Q: The target is the hydrogenase maturation factor HypA from Eubacteriales.

Target sequence: MHELSIVYELYRTVTQLAAEAGLHRVEAVRLQVGELSGVEGPYLRECWNAVVRDTPLRSTRLELEHLPAIAMCAHCAHLYAHLACARTCPRCGSHDHLILSGRQFLIDRIEGY

Starting minibinder: MRRRELNPPAFFDIDEDGNLIPLGRLPLYEDFTPEERRERIREFLRQFGVDDIDAELELYREVRRRTGGLLPDTDASFVNFVLQVIQERRRRQ

In silico complex, binder last:
């Protein structure tokens, strides 16, 4: 179960960051999740809640920022929202592209005391 | 007791099997000067073969302008952008 393994790694990382910063309680963790990452937000939250239930992070919220995939056309260099344009350059019709963003999974911010 | 907000970006890749692969952490605290933040970013990205972060930053700003700001104006998003472009170029080779 990949979301569960993601959550275990996330838990380890947040715990380490909180300790290094001297936080006594973590209220929120903000994540950036790209639409091509394959991560489902609601399921990730369910896995998080289950993993942290009996830990110091049991009340920590995950705040998810979902980011669109941005492609650059390999033919004409037009920049476009990859999935919103059905994986097709709206300027020239080419399907050949580079994904410049949209595969993110990252911790952006931690809030606490 | 003071409420604190930390900007300690931690970056990951997701492999073909869906496993989270840590790429590193970049603690950028609010009391760093812009120069200190830039130097930490430069050192972090050097680990991935990036020598000229100013060129990468200019490219990122251009992408943000041309997409109407779809990508956040944050150091975390900039660094992730650079890492993704490197990985995307490797995929196409």
């Amino acid at each position: 179960m990949h979301e569960l393994s993601i959550v275990y790694e996330l838990y380890r990382t947040v715990t380490q960051l909180a300790a290094e910063a001297g936080l006594h309680r973590v209220e929120a963790v903000r994540l950036q999740v790209g639409e091509l990452s394959g991560v489902e937000g609601p399921y990730l939250r369910e896995c998080w809640n289950a993993v942290v239930r009996d830990t110091p992070l049991r009340s920590t919220r995950l705040e998810l920022e979902h980011l669109p995939a941005i492609a650059m056309c390999a033919h004409c260099a037009h920049l476009y929202a990859h999935l919103a344009c059905a994986r097709t350059c709206p300027r020239c019709g080419s399907h050949d592209h580079l994904i410049l963003s949209g595969r993110q999974f990252l911790i952006d911010r931690i809030e606490g005391y | 007791m003071r409420r604190r907000e930390l900007n300690p970006p931690a970056f990951f890749d997701i492999d073909e099997d869906g496993n989270l692969i840590p790429l590193g952490r970049l603690p950028l605290y609010e009391d760093f000067t812009p120069e200190e933040r830039r130097e930490r970013i430069r050192e972090f990205l050097r680990q991935f073969g990036v020598d000229d972060i100013d060129a990468e930053l200019e490219l990122y700003r251009e992408v943000r302008r041309r997409t109407g700001g779809l990508l956040p104006d944050t150091d975390a998003s900039f660094v992730n952008f650079v890492l993704q472009v490197i990985q995307e170029r490797r995929r196409r080779q």

A: All structures and binding outcomes here come from a prediction model, not from measurement.

Q: The first candidate is D17F + E88K. The binder's D17 hydrogen-bonds through its backbone to target H2, while E88 meets target L98 and I99 and forms a salt bridge with R103. What happens?

A: It ranks about level with the start, which remains the parent. F17 only grazes target H2 and K88 has no stable partner, so that salt bridge seems dispensable.

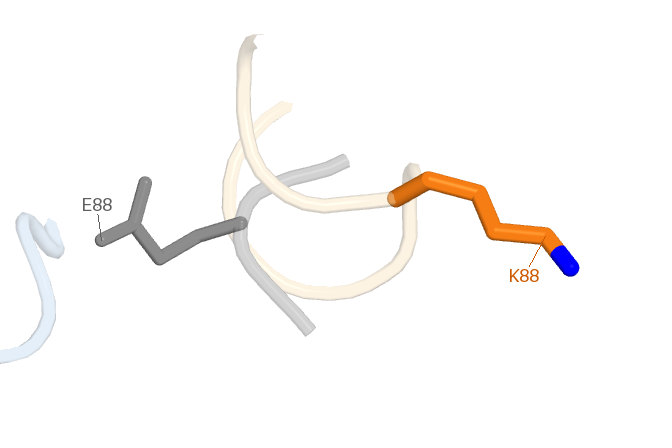
E88K, with the old binder laid onto the new pose and no target residue near enough to draw; close-ups show old side chains in gray, new ones in orange and target residues in blue. Each close-up shows one of several predicted models, with close polar atoms joined by dashes; only those that persist from model to model count as bonds in the text.

Q: What about A10V + F12Y + L20P + Q84E? The binder's A10 and F12 pair as a strand with target I107 and F105, L20 lies against target I6, E9 and F105, and Q84 hydrogen-bonds to the target's G102 and R103 backbone.

A: Predicted affinity rises, and this becomes the parent. V10 reaches target T13, Y12's hydroxyl allows hydrogen bonds to target E9 and T13, P20 adds target S5, and E84 keeps the backbone bonds. A closer fit to the target helix may help, though no change is isolated.

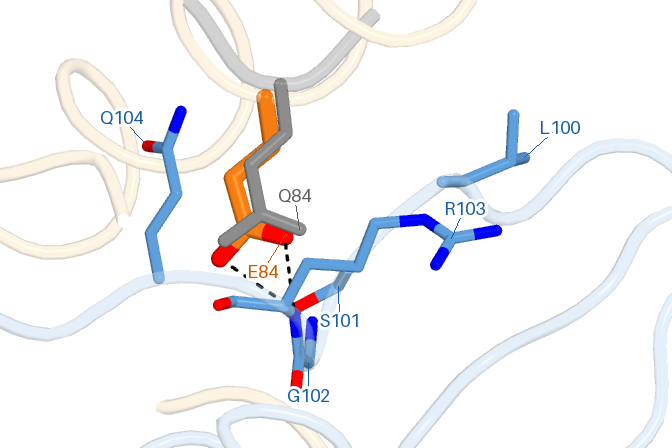
Q84E beside target residues L100 to Q104.

Q: And R4L + E5Q + I14M + E88K? The binder's R4 hydrogen-bonds to the backbone of target A21, E5 pairs with target R109, I14 touches target S37 and F105, and E88 bridges to target R103.

A: Computed binding goes down. L4 keeps its strand pairing but loses the A21 bond, Q5 and K88 form no salt bridges, and M14 shifts toward target I6. The polar losses may add up.

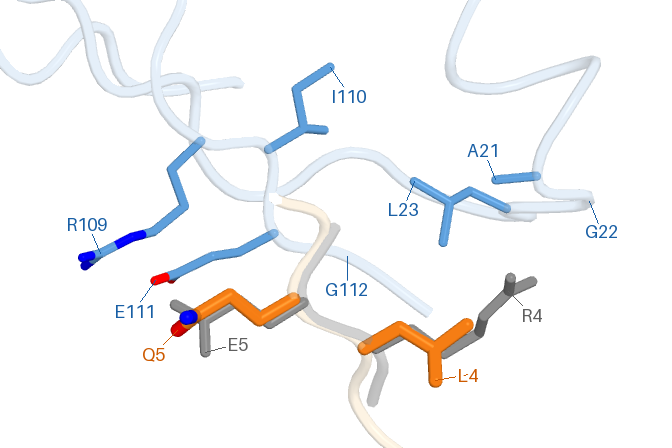
R4L + E5Q with target A21, L23, R109 and E111.

Q: How does R3E + D13K + L23K + R66N fare? The binder's R3 forms a salt bridge with target E27, D13 and L23 lie by target Q104, and R66 hydrogen-bonds to target A77's backbone.

A: It ranks lower. E3 puts a negative charge near target E27 and E111, a plausible penalty. Neither lysine finds a partner, and the shorter N66 loses the backbone bond.

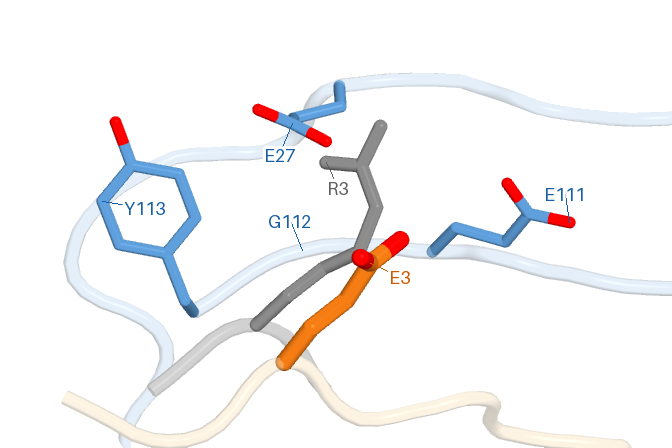
R3E with target E27, E111 and Y113.

Q: Next is F11Y + I14M + G18D + L83I. The binder's F11 rests on target L106 and I14 on target S37 and F105; G18 skims the target's first helix, and L83 skims target Q104.

A: Predicted affinity falls sharply. The model cannot place this binder reliably, so contacts offer no explanation.

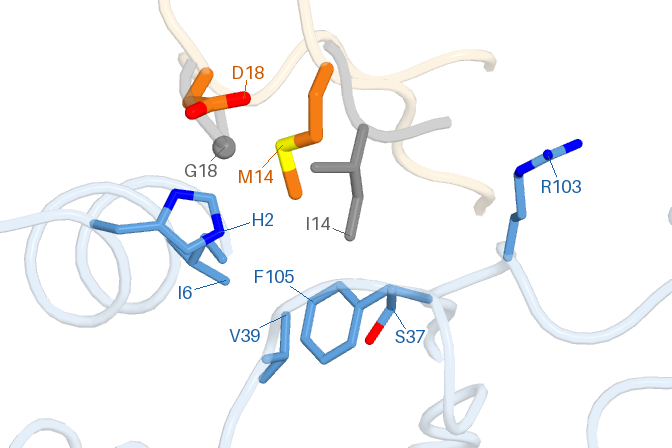
I14M + G18D with target H2, I6, S37, V39 and F105.

Q: What of L6M + L23Y + F81I? The binder's L6 nestles against target A21 and L23, its own L23 brushes target Q104, and F81 covers target L100.

A: This is far inferior by the score, with no trustworthy placement. Reshaping hydrophobic side chains might disturb the interface or the binder's fold.

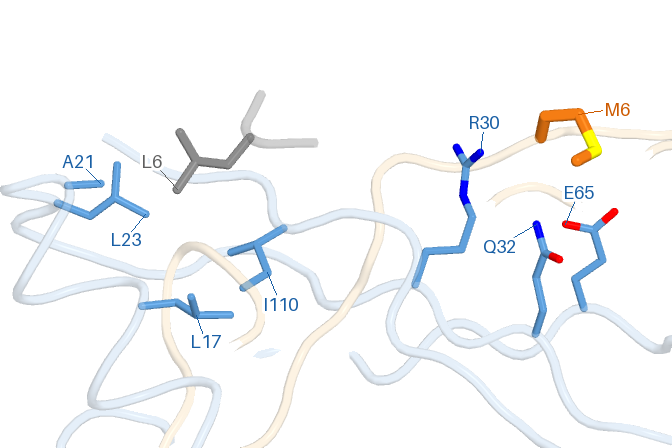
L6M, laid onto the parent's pose, with target L17, A21, L23 and I110.

Q: Consider R4K + L23F + F81Q + E84L. The binder's R4 and E84 hydrogen-bond to target backbone, L23 is at the edge by target Q104, and F81 sits on target L100.

A: Computed binding drops steeply, and the arrangement is again uncertain. Binder positions 23 and 81 also changed in the previous candidate, so both are suspects.

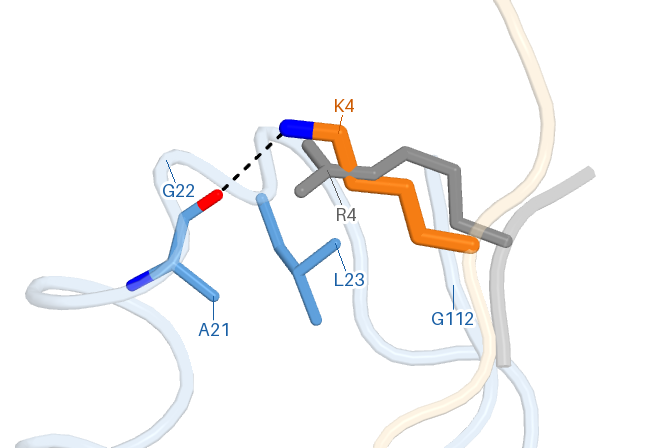
R4K with target A21, G22, L23 and G112.

Q: And L83I + V85L + E88K? The binder's L83 grazes target Q104, V85 touches target L100, and E88 meets target L98, I99 and R103.

A: The ranking holds about steady, and the parent stays. I83 has no lasting contact, L85 hardly reaches target L100, and K88 leans on target I99. This side of the binder's helix appears tolerant.

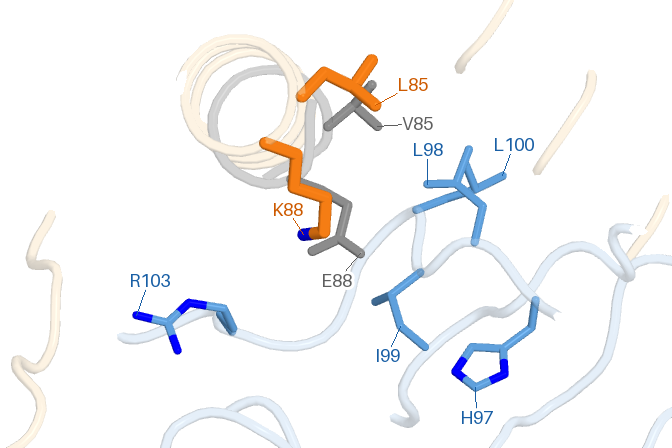
E88K + V85L with target L98, I99, L100 and R103.

Q: What does P9N + N80Q do? The binder's loop residue P9 lies loosely by target I107 and D108, and N80 touches target L106.

A: It ranks higher and is the new parent. N9 makes a backbone hydrogen bond with target I107, binder N7 gains one to target D108, and the longer Q80 adds target Q104. Proline lacks a backbone NH, so replacing it may extend the strand pairing, though Q80 could also contribute.

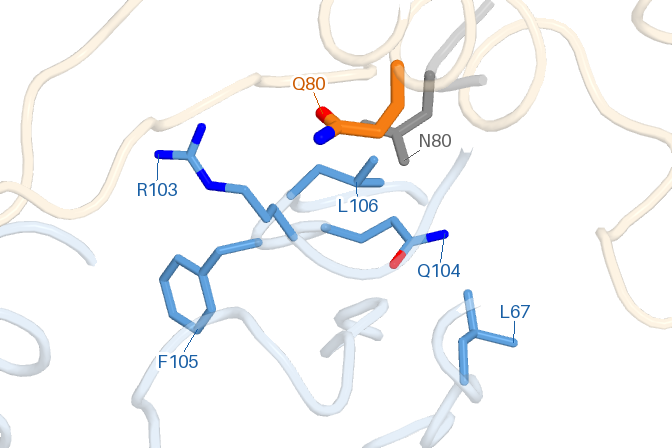
N80Q with target L67, Q104 and L106.

Q: Now R3W + R25L + F81L. The binder's R3 pairs with target E27 and E111, R25 with target E20, and F81 lies on target L100.

A: Predicted affinity falls a long way, leaving no dependable pose. Neither replacement for arginine can form a salt bridge, and F81's ring is gone again; either loss could matter.

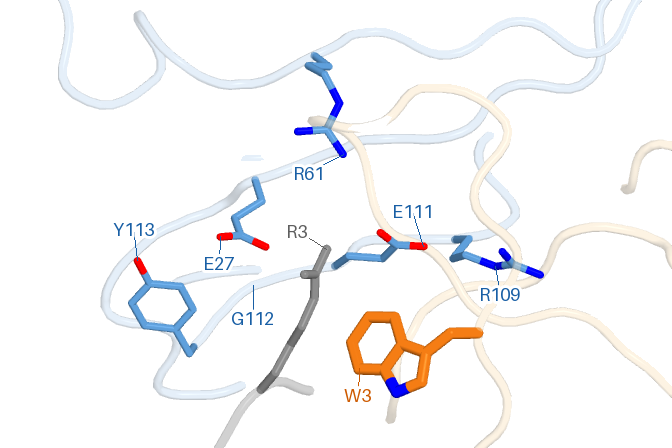
R3W, laid onto the parent's pose, with target E27, R61, E111 and Y113.

Q: How about M1Q + Y29D + T74D? The binder's M1 touches target H24 and Y113, Y29 has no regular partner, and T74 just reaches target Q32.

A: Computed binding goes up, and all three changes carry forward. Q1 keeps target Y113, D29 stays free, and D74 sits near the like-charged target D108, which hardly explains a gain. Elsewhere, hydrogen bonds form from binder Y12 to target E9 and from binder S77 to target Q32, so the effect may be indirect.

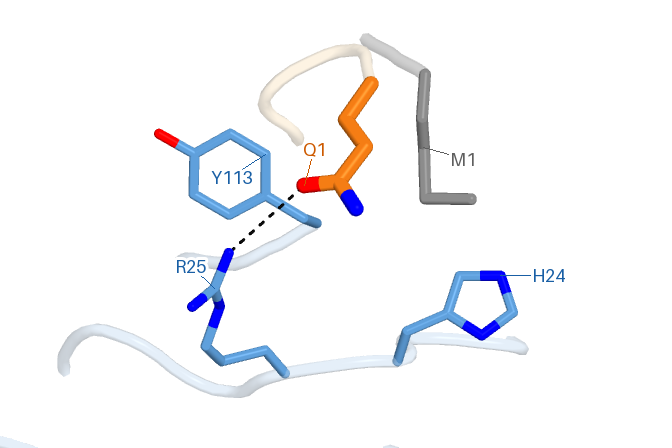
M1Q with target H24, R25 and Y113.

Q: And F11I + Y12F + Q87R + E88D? The binder's F11 rests on target L106, Y12 hydrogen-bonds to target E9 and T13, Q87 is unengaged, and E88 meets target L98 and I99.

A: It ranks far lower. I11 scarcely reaches target L106, F12 loses the hydroxyl's bonds, R87 stays unengaged, and D88 keeps only target L98. Since position 88 has tolerated lysine, the weakened central strand is the likelier cause.

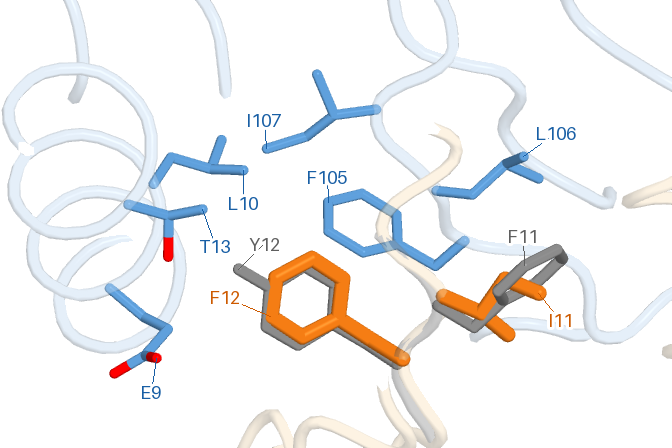
Y12F + F11I with target E9, T13, F105, L106 and I107.

Q: What about V10A + E84R? The binder's V10 touches target T13 and I107, and E84 hydrogen-bonds to the target's G102 and R103 backbone.

A: Computed binding goes down heavily. A10 no longer reaches target T13, and R84 loses the backbone bonds while bringing positive charge beside target R103. Both probably cost something.

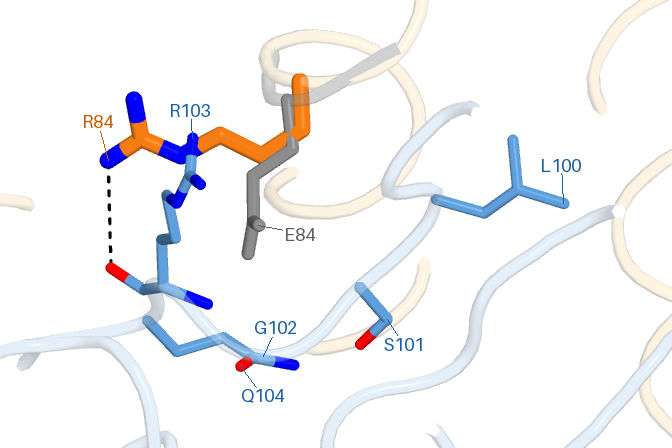
E84R beside target residues L100 to Q104.

Q: Then N9Q + F11L + D74K? The binder's N9 pairs with target I107, F11 covers target L106, and D74 is near target D108.

A: The result is much inferior by the score, even though K74 gains a salt bridge with target D108. Q9 keeps its pairing, but binder N7 loses its bond and L11 makes only glancing contact. Every F11 replacement has accompanied a large drop, suggesting phenylalanine fits especially well.

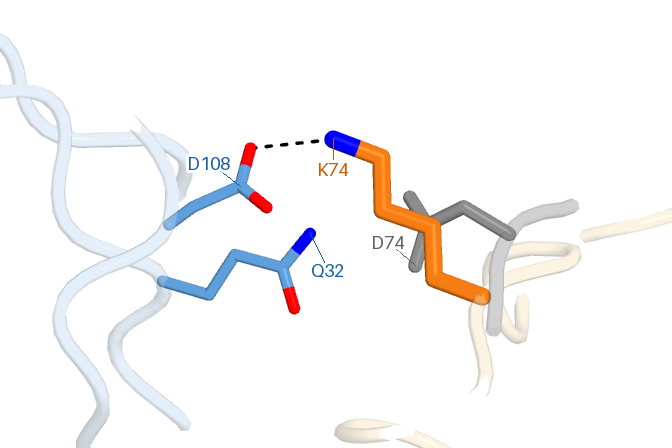
D74K with target Q32 and D108.

Q: How does P20L + D74S + S77G + E84R compare? The binder's P20 touches target S5, I6 and E9, D74 neighbors target D108, S77 hydrogen-bonds to target Q32, and E84 to the target's G102 and R103 backbone.

A: Predicted affinity falls. L20 trades target S5 for F105, S74 grazes target Q32, and G77 loses its bond. R84 again gives up the backbone bonds and sits by target R103, where repulsion is likely.

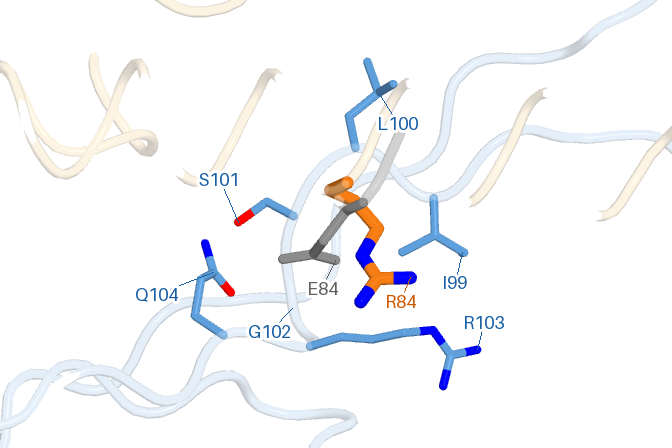
E84R with target I99, L100 and R103.

Q: And L6I + Y12F + L70Q + S77G? The binder's L6 touches target A21 and L23, L70 touches target P68 and I70, and Y12 and S77 hydrogen-bond to target E9, T13 and Q32.

A: This ranks below the parent. I6 keeps the same partners, Q70 loses target P68, and F12 and G77 lack the hydroxyls for those bonds, which may account for the decline.

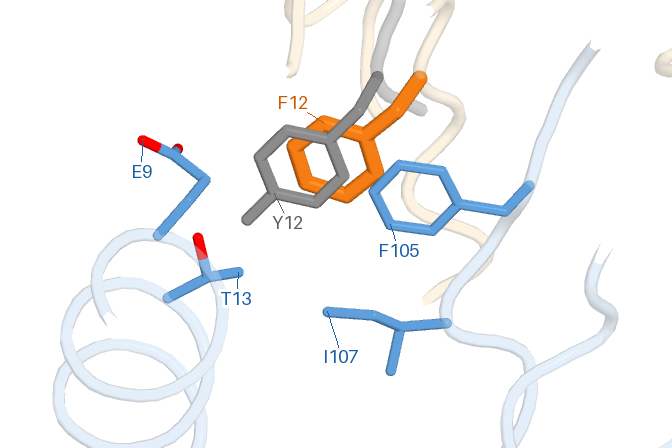
Y12F with target E9, T13, F105 and I107.

Q: What happens with R4V + V10M + D74Q? The binder's R4 hydrogen-bonds to target A21, V10 touches target T13 and I107, and D74 lies near target D108.

A: Computed binding goes down. Q74 gains a hydrogen bond to target Q32, but V4 loses the A21 bond, and M10, like alanine, misses target T13. Compact, branched valine seems to suit position 10.

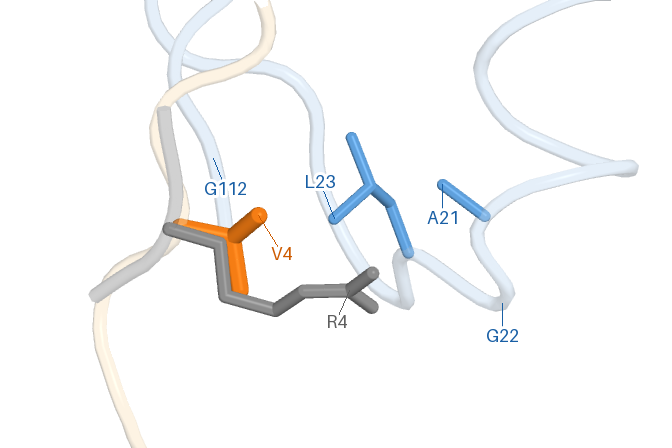
R4V with target A21, G22, L23 and G112.

Q: Which design ranks highest overall?

A: The parent carrying M1Q + P9N + A10V + F12Y + L20P + Y29D + T74D + N80Q + Q84E. It ranks far above the start, with a confidently predicted interface.

Its sequence: QRRRELNPNVFYDIDEDGNPIPLGRLPLDEDFTPEERRERIREFLRQFGVDDIDAELELYREVRRRTGGLLPDDDASFVQFVLEVIQERRRRQ

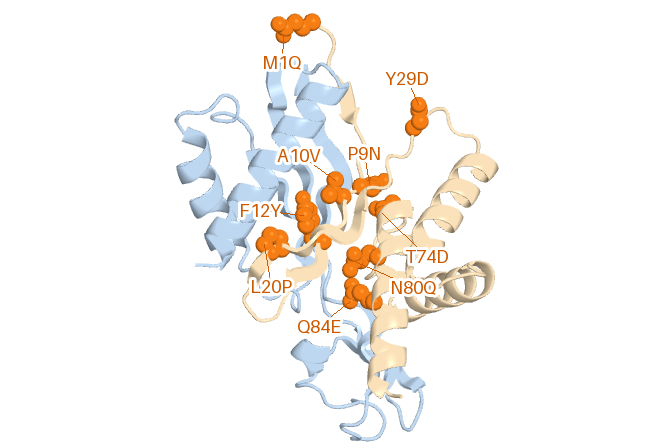
The final complex, with the target pale blue, the binder pale orange and side chains that differ from the start as orange spheres.

Q: What does this target want from a binder?

A: The predictions favor backbone pairing along target F105 to G112, with a non-proline residue at binder position 9. On that strand they favor a branched V10 against target T13 and I107, phenylalanine at 11 on target L106, and a Y12 hydroxyl toward target E9 and T13.

Around it, they favor positive R3 by target E27 and E111, R4 reaching target A21, aromatic F81 on target L100, a small polar S77 by target Q32, and a hydrogen-bonding E84 at target G102 and R103. Binder position 88 looks permissive.

They disfavor negative charge at binder position 3, positive charge at 84, replacing F11 or F81, and removing the hydroxyls at 12 and 77. Because changes came in groups, each preference remains an inference.